# A nanobody against a RelE/ParE family toxin

The starting design is a 120-residue nanobody that sits on a largely loop-built surface of a type II toxin-antitoxin system RelE/ParE family toxin from Cyanophyceae.

Target: MEKNVEAGELFVEGFNKKCQQLARFPYLGRSYSQFSQNLRGIPLMGYIIFYQVIEDGIEIVRVISGYRNLSDIFQEK

Starting design: QVQLQESGGGLVQAGGSLRLSCAASGSLDLAVEMGWYRQAPGKEREFVAGIRSRGDTLYADSVKGRFTISRDNDTVYLQMNSLKPEDTAVYYCAAFIKPSRSSTEVNEYWGQGTQVTVSS

Modelled complex:
Amino acid sequence: MEKNVEAGELFVEGFNKKCQQLARFPYLGRSYSQFSQNLRGIPLMGYIIFYQVIEDGIEIVRVISGYRNLSDIFQEK
Amino acid sequence: QVQLQESGGGLVQAGGSLRLSCAASGSLDLAVEMGWYRQAPGKEREFVAGIRSRGDTLYADSVKGRFTISRDNDTVYLQMNSLKPEDTAVYYCAAFIKPSRSSTEVNEYWGQGTQVTVSS
């Protein structure tokens, strides 16, 4: 219980830090444009934070475990 | 089209310094971000330092206080002080350049990389 809460708090803290960095440096993440136009992703603690660069910043699209099949997740649009 | 060429890598003892340079062939007027990345054997490429067209900089936590990124026209520099063995990697210069001022997409340009080896 306590260890799982601590892990969740570390993830949220890391997520917020990544978002602040991406707001200033939106191209830090790797391009995933093969799945969707303007899609980029940045790793955090075994997950990939997927986002798009927009005129006034970034827009978070999804947060997906690195174990998931990305083609299956993005292919039906 | 832009081509990037890194230079300044080499072998240095721990505690030493190196200055990397990245010269661009072509215009960087629409470059929104330039930066340095590195890749050690068996690891994924990681961000080291970035500089925006407006002059803002960002550093990875592992290099803050030791590395300084700067830009002079179409050349980007990375001053690396107090080098540690864990800084050993191939260092890549990157530029992210808009095809037009209104685009949110960028073209990514990468150099071939320069080896930095820090001996203990």

Numbering runs sequentially along each chain, without an antibody scheme. The nanobody gathers around the target loop carrying F25, Y27 and L28. Its E33, R52 and L58 lie against target F25, while V32, F96 and V106 surround target Y27, and CDR3 reaches on to target V53 and I54. Binder D61 and E108 form salt bridges with target K17 and R40, respectively.

All structures and effects here are computed predictions and may not reflect real binding. Each design is made from the parent sequence, meaning the best one so far, and compared with it.

## The CDRs around target F25 and Y27

E33H+R52W+D56G+F96W is expected to weaken binding greatly. In the parent sequence, R52 in CDR2 hydrogen bonds to the backbone of target R24, and F96 in CDR3 rests against target Y27. Tryptophans may be too bulky here, but the variant cannot be placed reliably on the target, so its contacts are unknown. The changes are dropped.

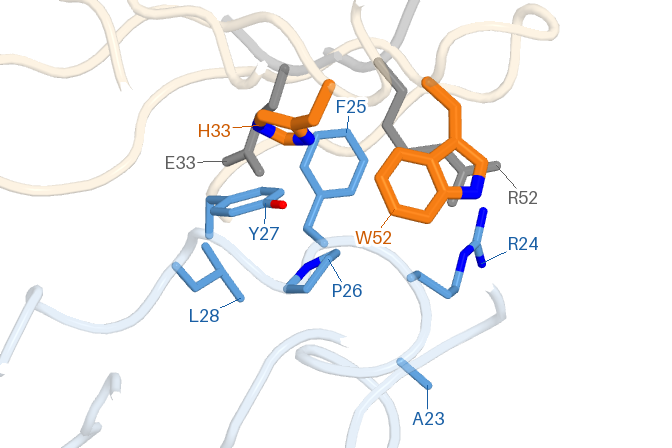
E33H and R52W near target R24, F25 and Y27, with old side chains in gray, new ones in orange and target residues in blue. Here and below, any dashes link polar atoms that lie close in one sampled model; the text goes by what most predictions agree on, which may be fewer bonds.

Consider L58R+T104A. Relative to the parent sequence, predicted affinity is sharply lowered. L58 in CDR2 nestles among target Q21, F25 and L28, while T104 in CDR3 leans on target V53 and I54. No dependable pose emerges, though a charge in the first, mostly apolar patch and a shorter side chain in the second could both be costly.

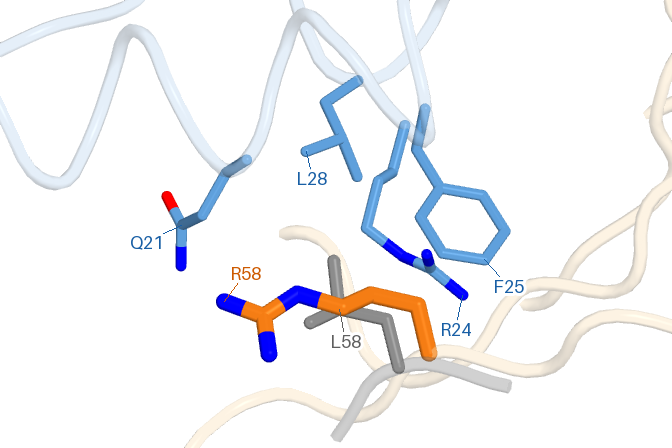
L58R beside target Q21, F25 and L28.

Under I51Y+D56Y+V106I, modelled affinity for the target goes down. I51 and D56 in CDR2 only graze target F25, and V106 in CDR3 lies against target Y27. Every replacement is larger, so crowding is plausible, but the modelled complex is too uncertain to show it.

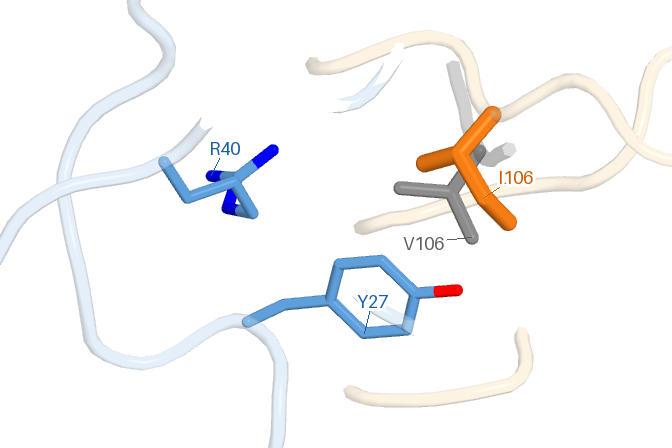
V106I with target Y27 and R40.

Set E33V+L58D+V106L against the parent sequence, and the variant is predicted to bind more weakly. The original residues all touch target F25 or Y27. Where their replacements sit is unresolved, although an aspartate in place of L58 would probably have to shed water with little in return.

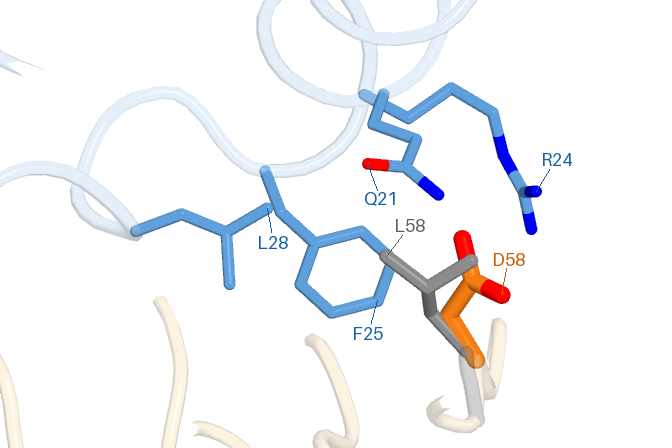
L58D, laid onto the earlier design's pose, near target Q21, F25 and L28.

The L58I+E105H+E108Q variant's computed grip is far looser than before. In CDR3, E105 had hydrogen bonded to target Q37 and E108 had paired with target R40. Glutamine cannot keep that salt bridge, and isoleucine branches closer to the backbone than leucine. Without a credible pose, these possible costs cannot be separated.

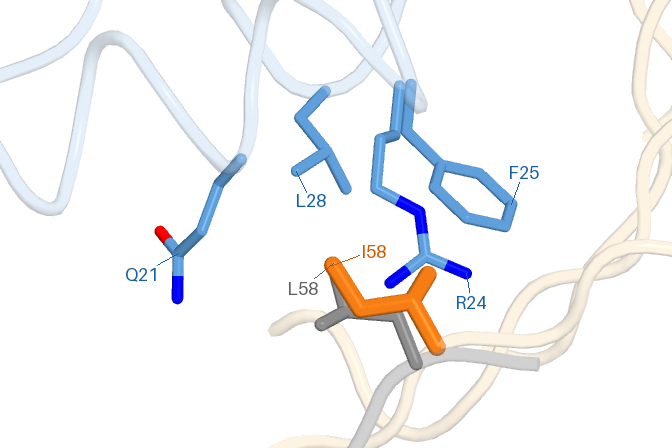
L58I next to target Q21, F25 and L28.

E33D+R52Q+T104Q+E105R is expected to leave binding about as it is. D33 and Q52 still meet target F25, and Q52 keeps the hydrogen bond to the backbone of target R24, suggesting that arginine is dispensable there. Q104 gives up threonine's contacts and only brushes target Y27 and E55, while R105 finds no lasting partner. The contacts do not explain why those losses cost so little. The starting design remains the parent sequence.

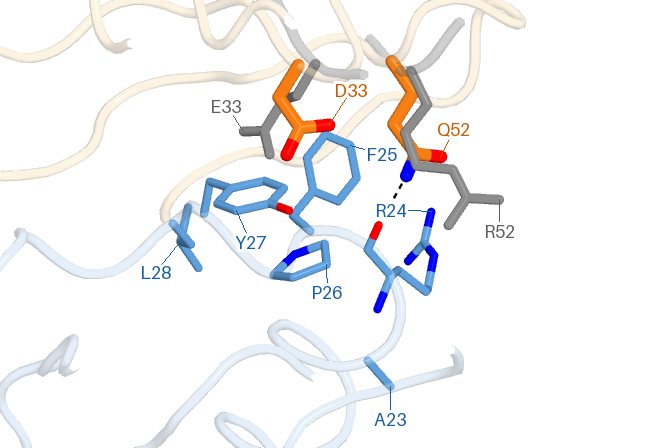
E33D and R52Q around target R24, F25 and Y27.

## CDR2 and the patch at target Q21, F25 and L28

Consider G50N+V106L. Predicted affinity is lower than for the parent sequence. G50 in CDR2 lies just within reach of target F25, and V106 sits against target Y27. Either position may lack room for a larger residue, but the variant has no trustworthy placement to confirm this.

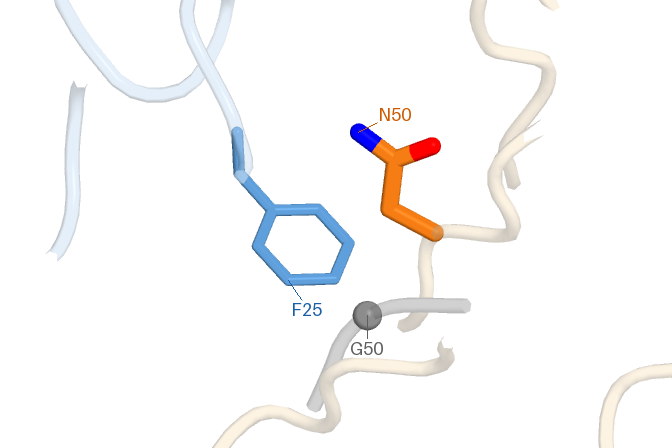
G50N beside target F25.

Under R52M+L58I+V106L, computed affinity falls. Methionine cannot donate the side-chain hydrogen bond that R52 offers the backbone of target R24, and the other changes reshape residues touching target F25, Y27 and L28. The new contacts are uncertain, but being hydrophobic does not appear to be enough.

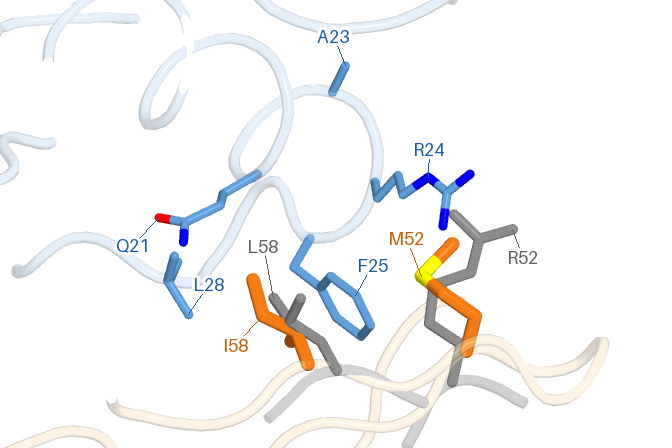
L58I and R52M with target Q21, R24, F25 and L28.

So, L58H+F96Y+E105Y versus the parent sequence: the variant is predicted to bind much more weakly. Histidine brings polar atoms to the position facing target F25 and L28, Y96 adds a hydroxyl to the ring that met target Y27, and Y105 replaces the partner of target Q37. Any could contribute, as no clear binding arrangement results.

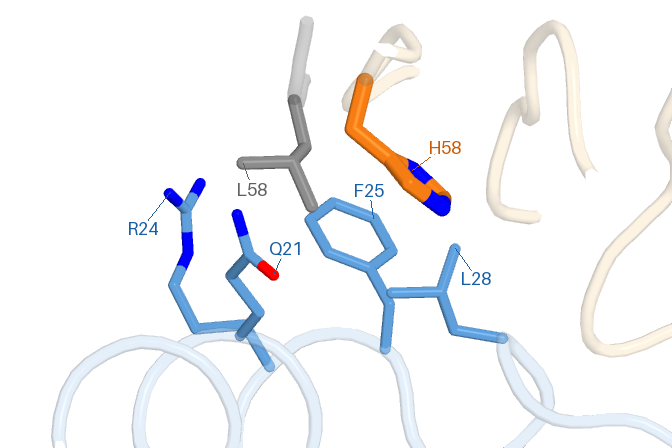
L58H near target Q21, F25 and L28.

The T57I+L58F+E108I variant's modelled grip is looser than before. T57 bonds to target R24 through its backbone, which isoleucine could in principle still do. The pose is unsettled, but likelier costs are a rigid ring in the space L58 filled and the loss of the charge facing target R40.

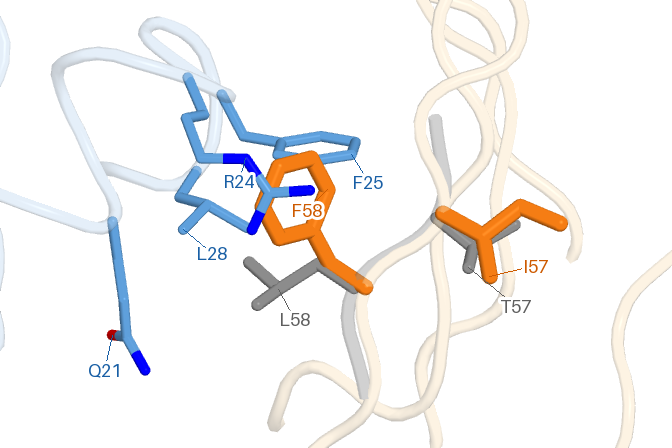
L58F and T57I, overlaid on the earlier design's pose, with target Q21, R24, F25 and L28.

L58K+F96Y+E105D is expected to weaken binding severely. As with arginine earlier, a positive charge replaces the leucine against target F25 and L28. F96Y alters a neighbour of target Y27, and the shorter D105 may fall short of target Q37. These remain inferences, since the variant finds no convincing position.

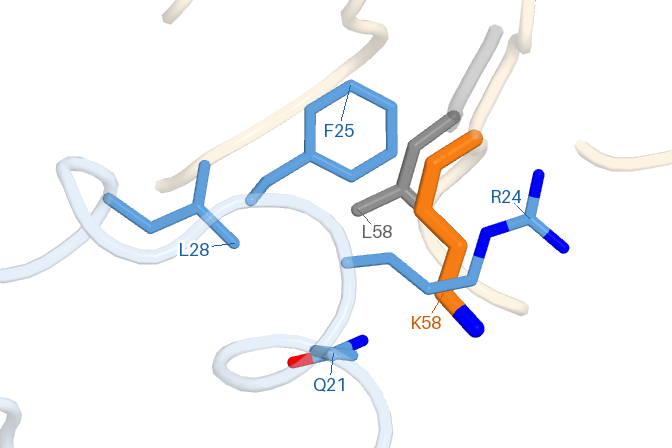
L58K alongside target Q21, F25 and L28.

Consider L58Y+F96L+E105D+E108P. Relative to the parent sequence, expected affinity is lowered, and the complex is poorly defined. The design enlarges position 58, removes the ring against target Y27, shortens the partner of target Q37 and trades the acid facing target R40 for a proline that could distort CDR3. The parent sequence is still the starting design.

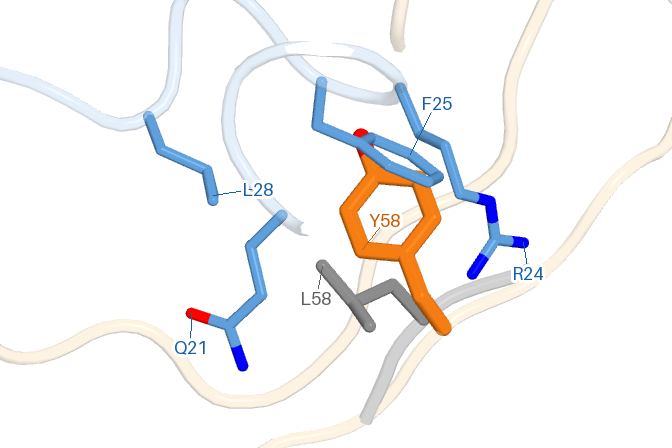
L58Y, superposed on the earlier design's pose, near target Q21, F25 and L28.

## CDR1 and CDR2 along the target loop

Under E33Q+I51L+R52T, predicted affinity goes up. E33 in CDR1 touched target F25; Q33 also reaches target Y27 and hydrogen bonds to its backbone. An amide can donate a hydrogen bond where a carboxylate cannot, and is easier to bury, which may explain the gain, though no design isolates it. T52 stays against target F25 without arginine's bond to target R24, L51 remains marginal, and E105 slips off target N38. This becomes the parent sequence.

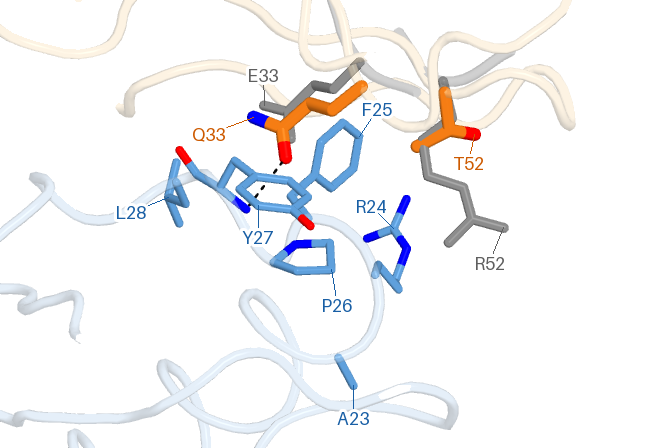
E33Q and R52T beside target R24, F25 and Y27.

Set V32Y+T57Y+L58H+V106K against this parent sequence, and the variant is predicted to bind far more weakly. The compact valines flanking target Y27 give way to a large ring and a charge, while CDR2 gains bulk near target R24 and loses L58. No reliable pose is available, but disrupted packing seems likely. None of this is kept.

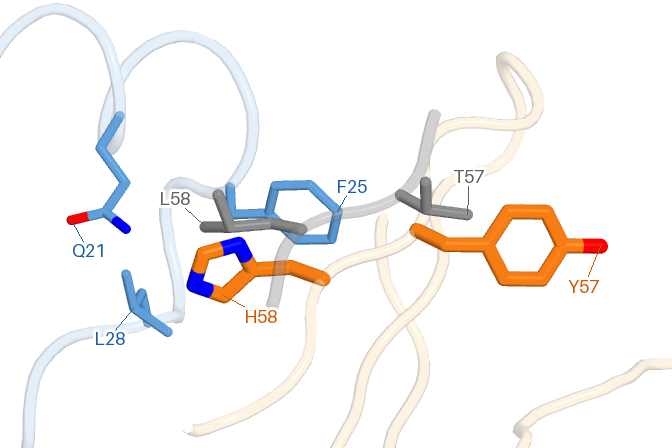
L58H and T57Y with target Q21, F25 and L28.

## CDR3 between target Y27 and I54

The R54S+I97V+P99V+T104V variant's computed grip is tighter than before. In the parent sequence, T104 now rests only on target I54. V104 lies against target V53, I54 and E55 and recovers the backbone hydrogen bond to target Y27. Swapping a hydroxyl for a methyl plausibly suits this partly apolar surface. Binder positions 54, 97 and 99 make no persistent contact before or after, but could contribute through loop shape. Although binder D56 eases off target F25, all four changes are carried forward.

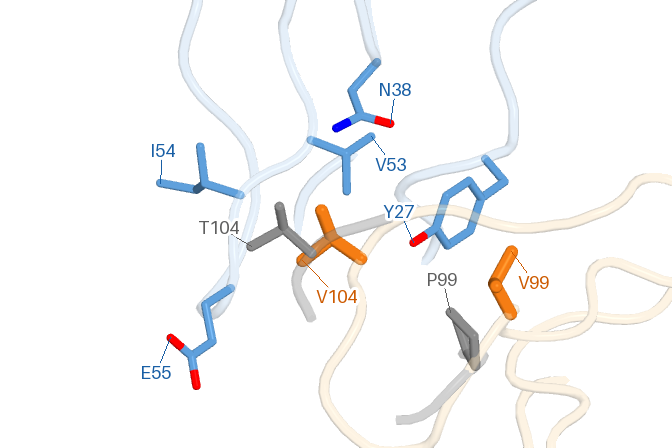
T104V and P99V with target Y27, V53, I54 and E55.

V32T+K98P is expected to improve binding. T32 in CDR1, similar in shape to valine, still meets target Y27, and neither lysine nor proline at 98 steadily touches the target. The gains appear elsewhere: binder D56 returns to target F25, and E105 regains its hydrogen bond to target Q37. Proline may stiffen CDR3 in a useful shape, but the local contacts do not settle the cause. Both changes join the parent sequence.

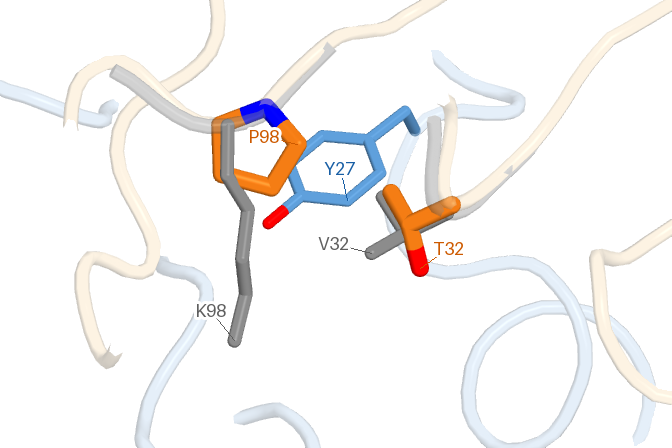
V32T and K98P with target Y27.

## The flanks at target R24 and I54

Consider L51H+D56N. Relative to the parent sequence, predicted affinity is greatly lowered. Binder D56 forms a salt bridge with target R24; N56 stays on target F25 but loses that pairing, and the backbone bond from T57 to target R24 goes too. This suggests the charge helps hold CDR2 in place. H51 skims target F25 just as leucine did, though it could also disturb the nanobody's own packing. Neither change is kept.

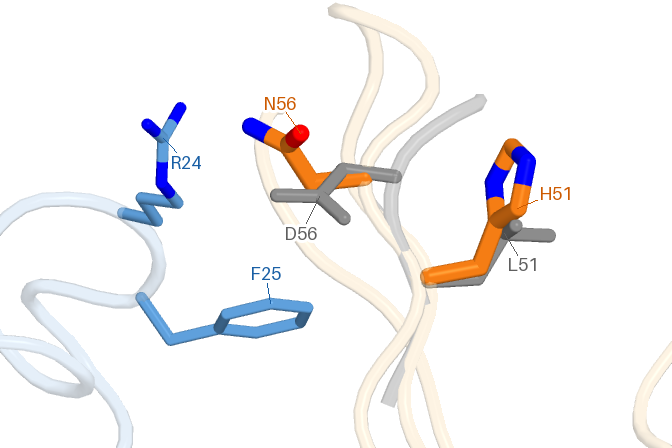
D56N and L51H near target R24 and F25.

Under G50V+F96M+V104R, modelled affinity goes down. V50 gains packing against target F25 and L28, M96 stays on target Y27, and R104 keeps valine's contacts while adding a hydrogen bond to the backbone of target I54. Q33 gains a bond to the backbone of target L28 but leaves target F25, and T57 loses its bond to target R24. Perhaps the added bulk displaces CDR2, or methionine is a poor substitute for the ring. The parent sequence stands.

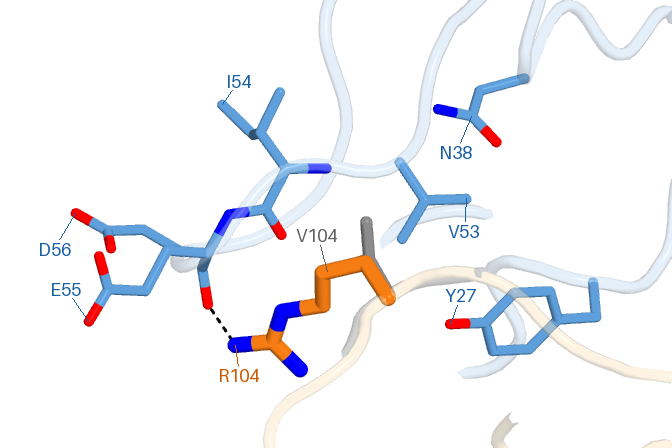
V104R among target Y27, N38, V53, I54 and E55.

## The interface as a whole

The best design carries V32T+E33Q+I51L+R52T+R54S+I97V+K98P+P99V+T104V. It is predicted to bind far better than the start, with moderate confidence in the modelled interface.

Final design: QVQLQESGGGLVQAGGSLRLSCAASGSLDLATQMGWYRQAPGKEREFVAGLTSSGDTLYADSVKGRFTISRDNDTVYLQMNSLKPEDTAVYYCAAFVPVSRSSVEVNEYWGQGTQVTVSS

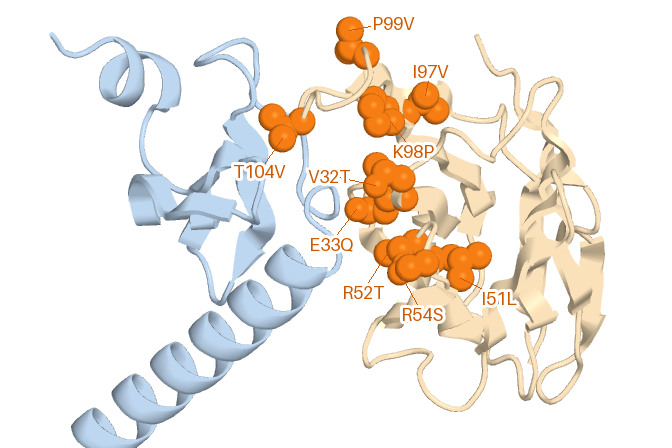
The whole final complex, with the target pale blue, the binder pale orange and side chains that differ from the start as orange spheres.

The predictions favor a snug, mostly uncharged surface around target F25, Y27 and L28. On the binder, that means compact residues at 32, 52 and 106, phenylalanine at 96, and a glutamine at 33 that can reach the target backbone, with the unchanged framework F47 against target L28. Leucine looks best at 58: every design replacing it fares worse, although each carries other changes. In CDR3, valine at 104 suits target V53 and I54, and proline at 98 may help indirectly.

Around this centre, the predictions favor keeping binder D56 opposite target R24, beside the backbone bond from T57. The best design also retains E108 opposite target R40, D61 opposite target K17, and the apparently more tolerant E105 at target Q37. The changes to avoid are those that remove the acids at 56 or 108, put charge or bulk at 58, or enlarge 50 or 106. Since changes always come in groups, these preferences are inferred, and extra contacts alone do not ensure better predicted binding.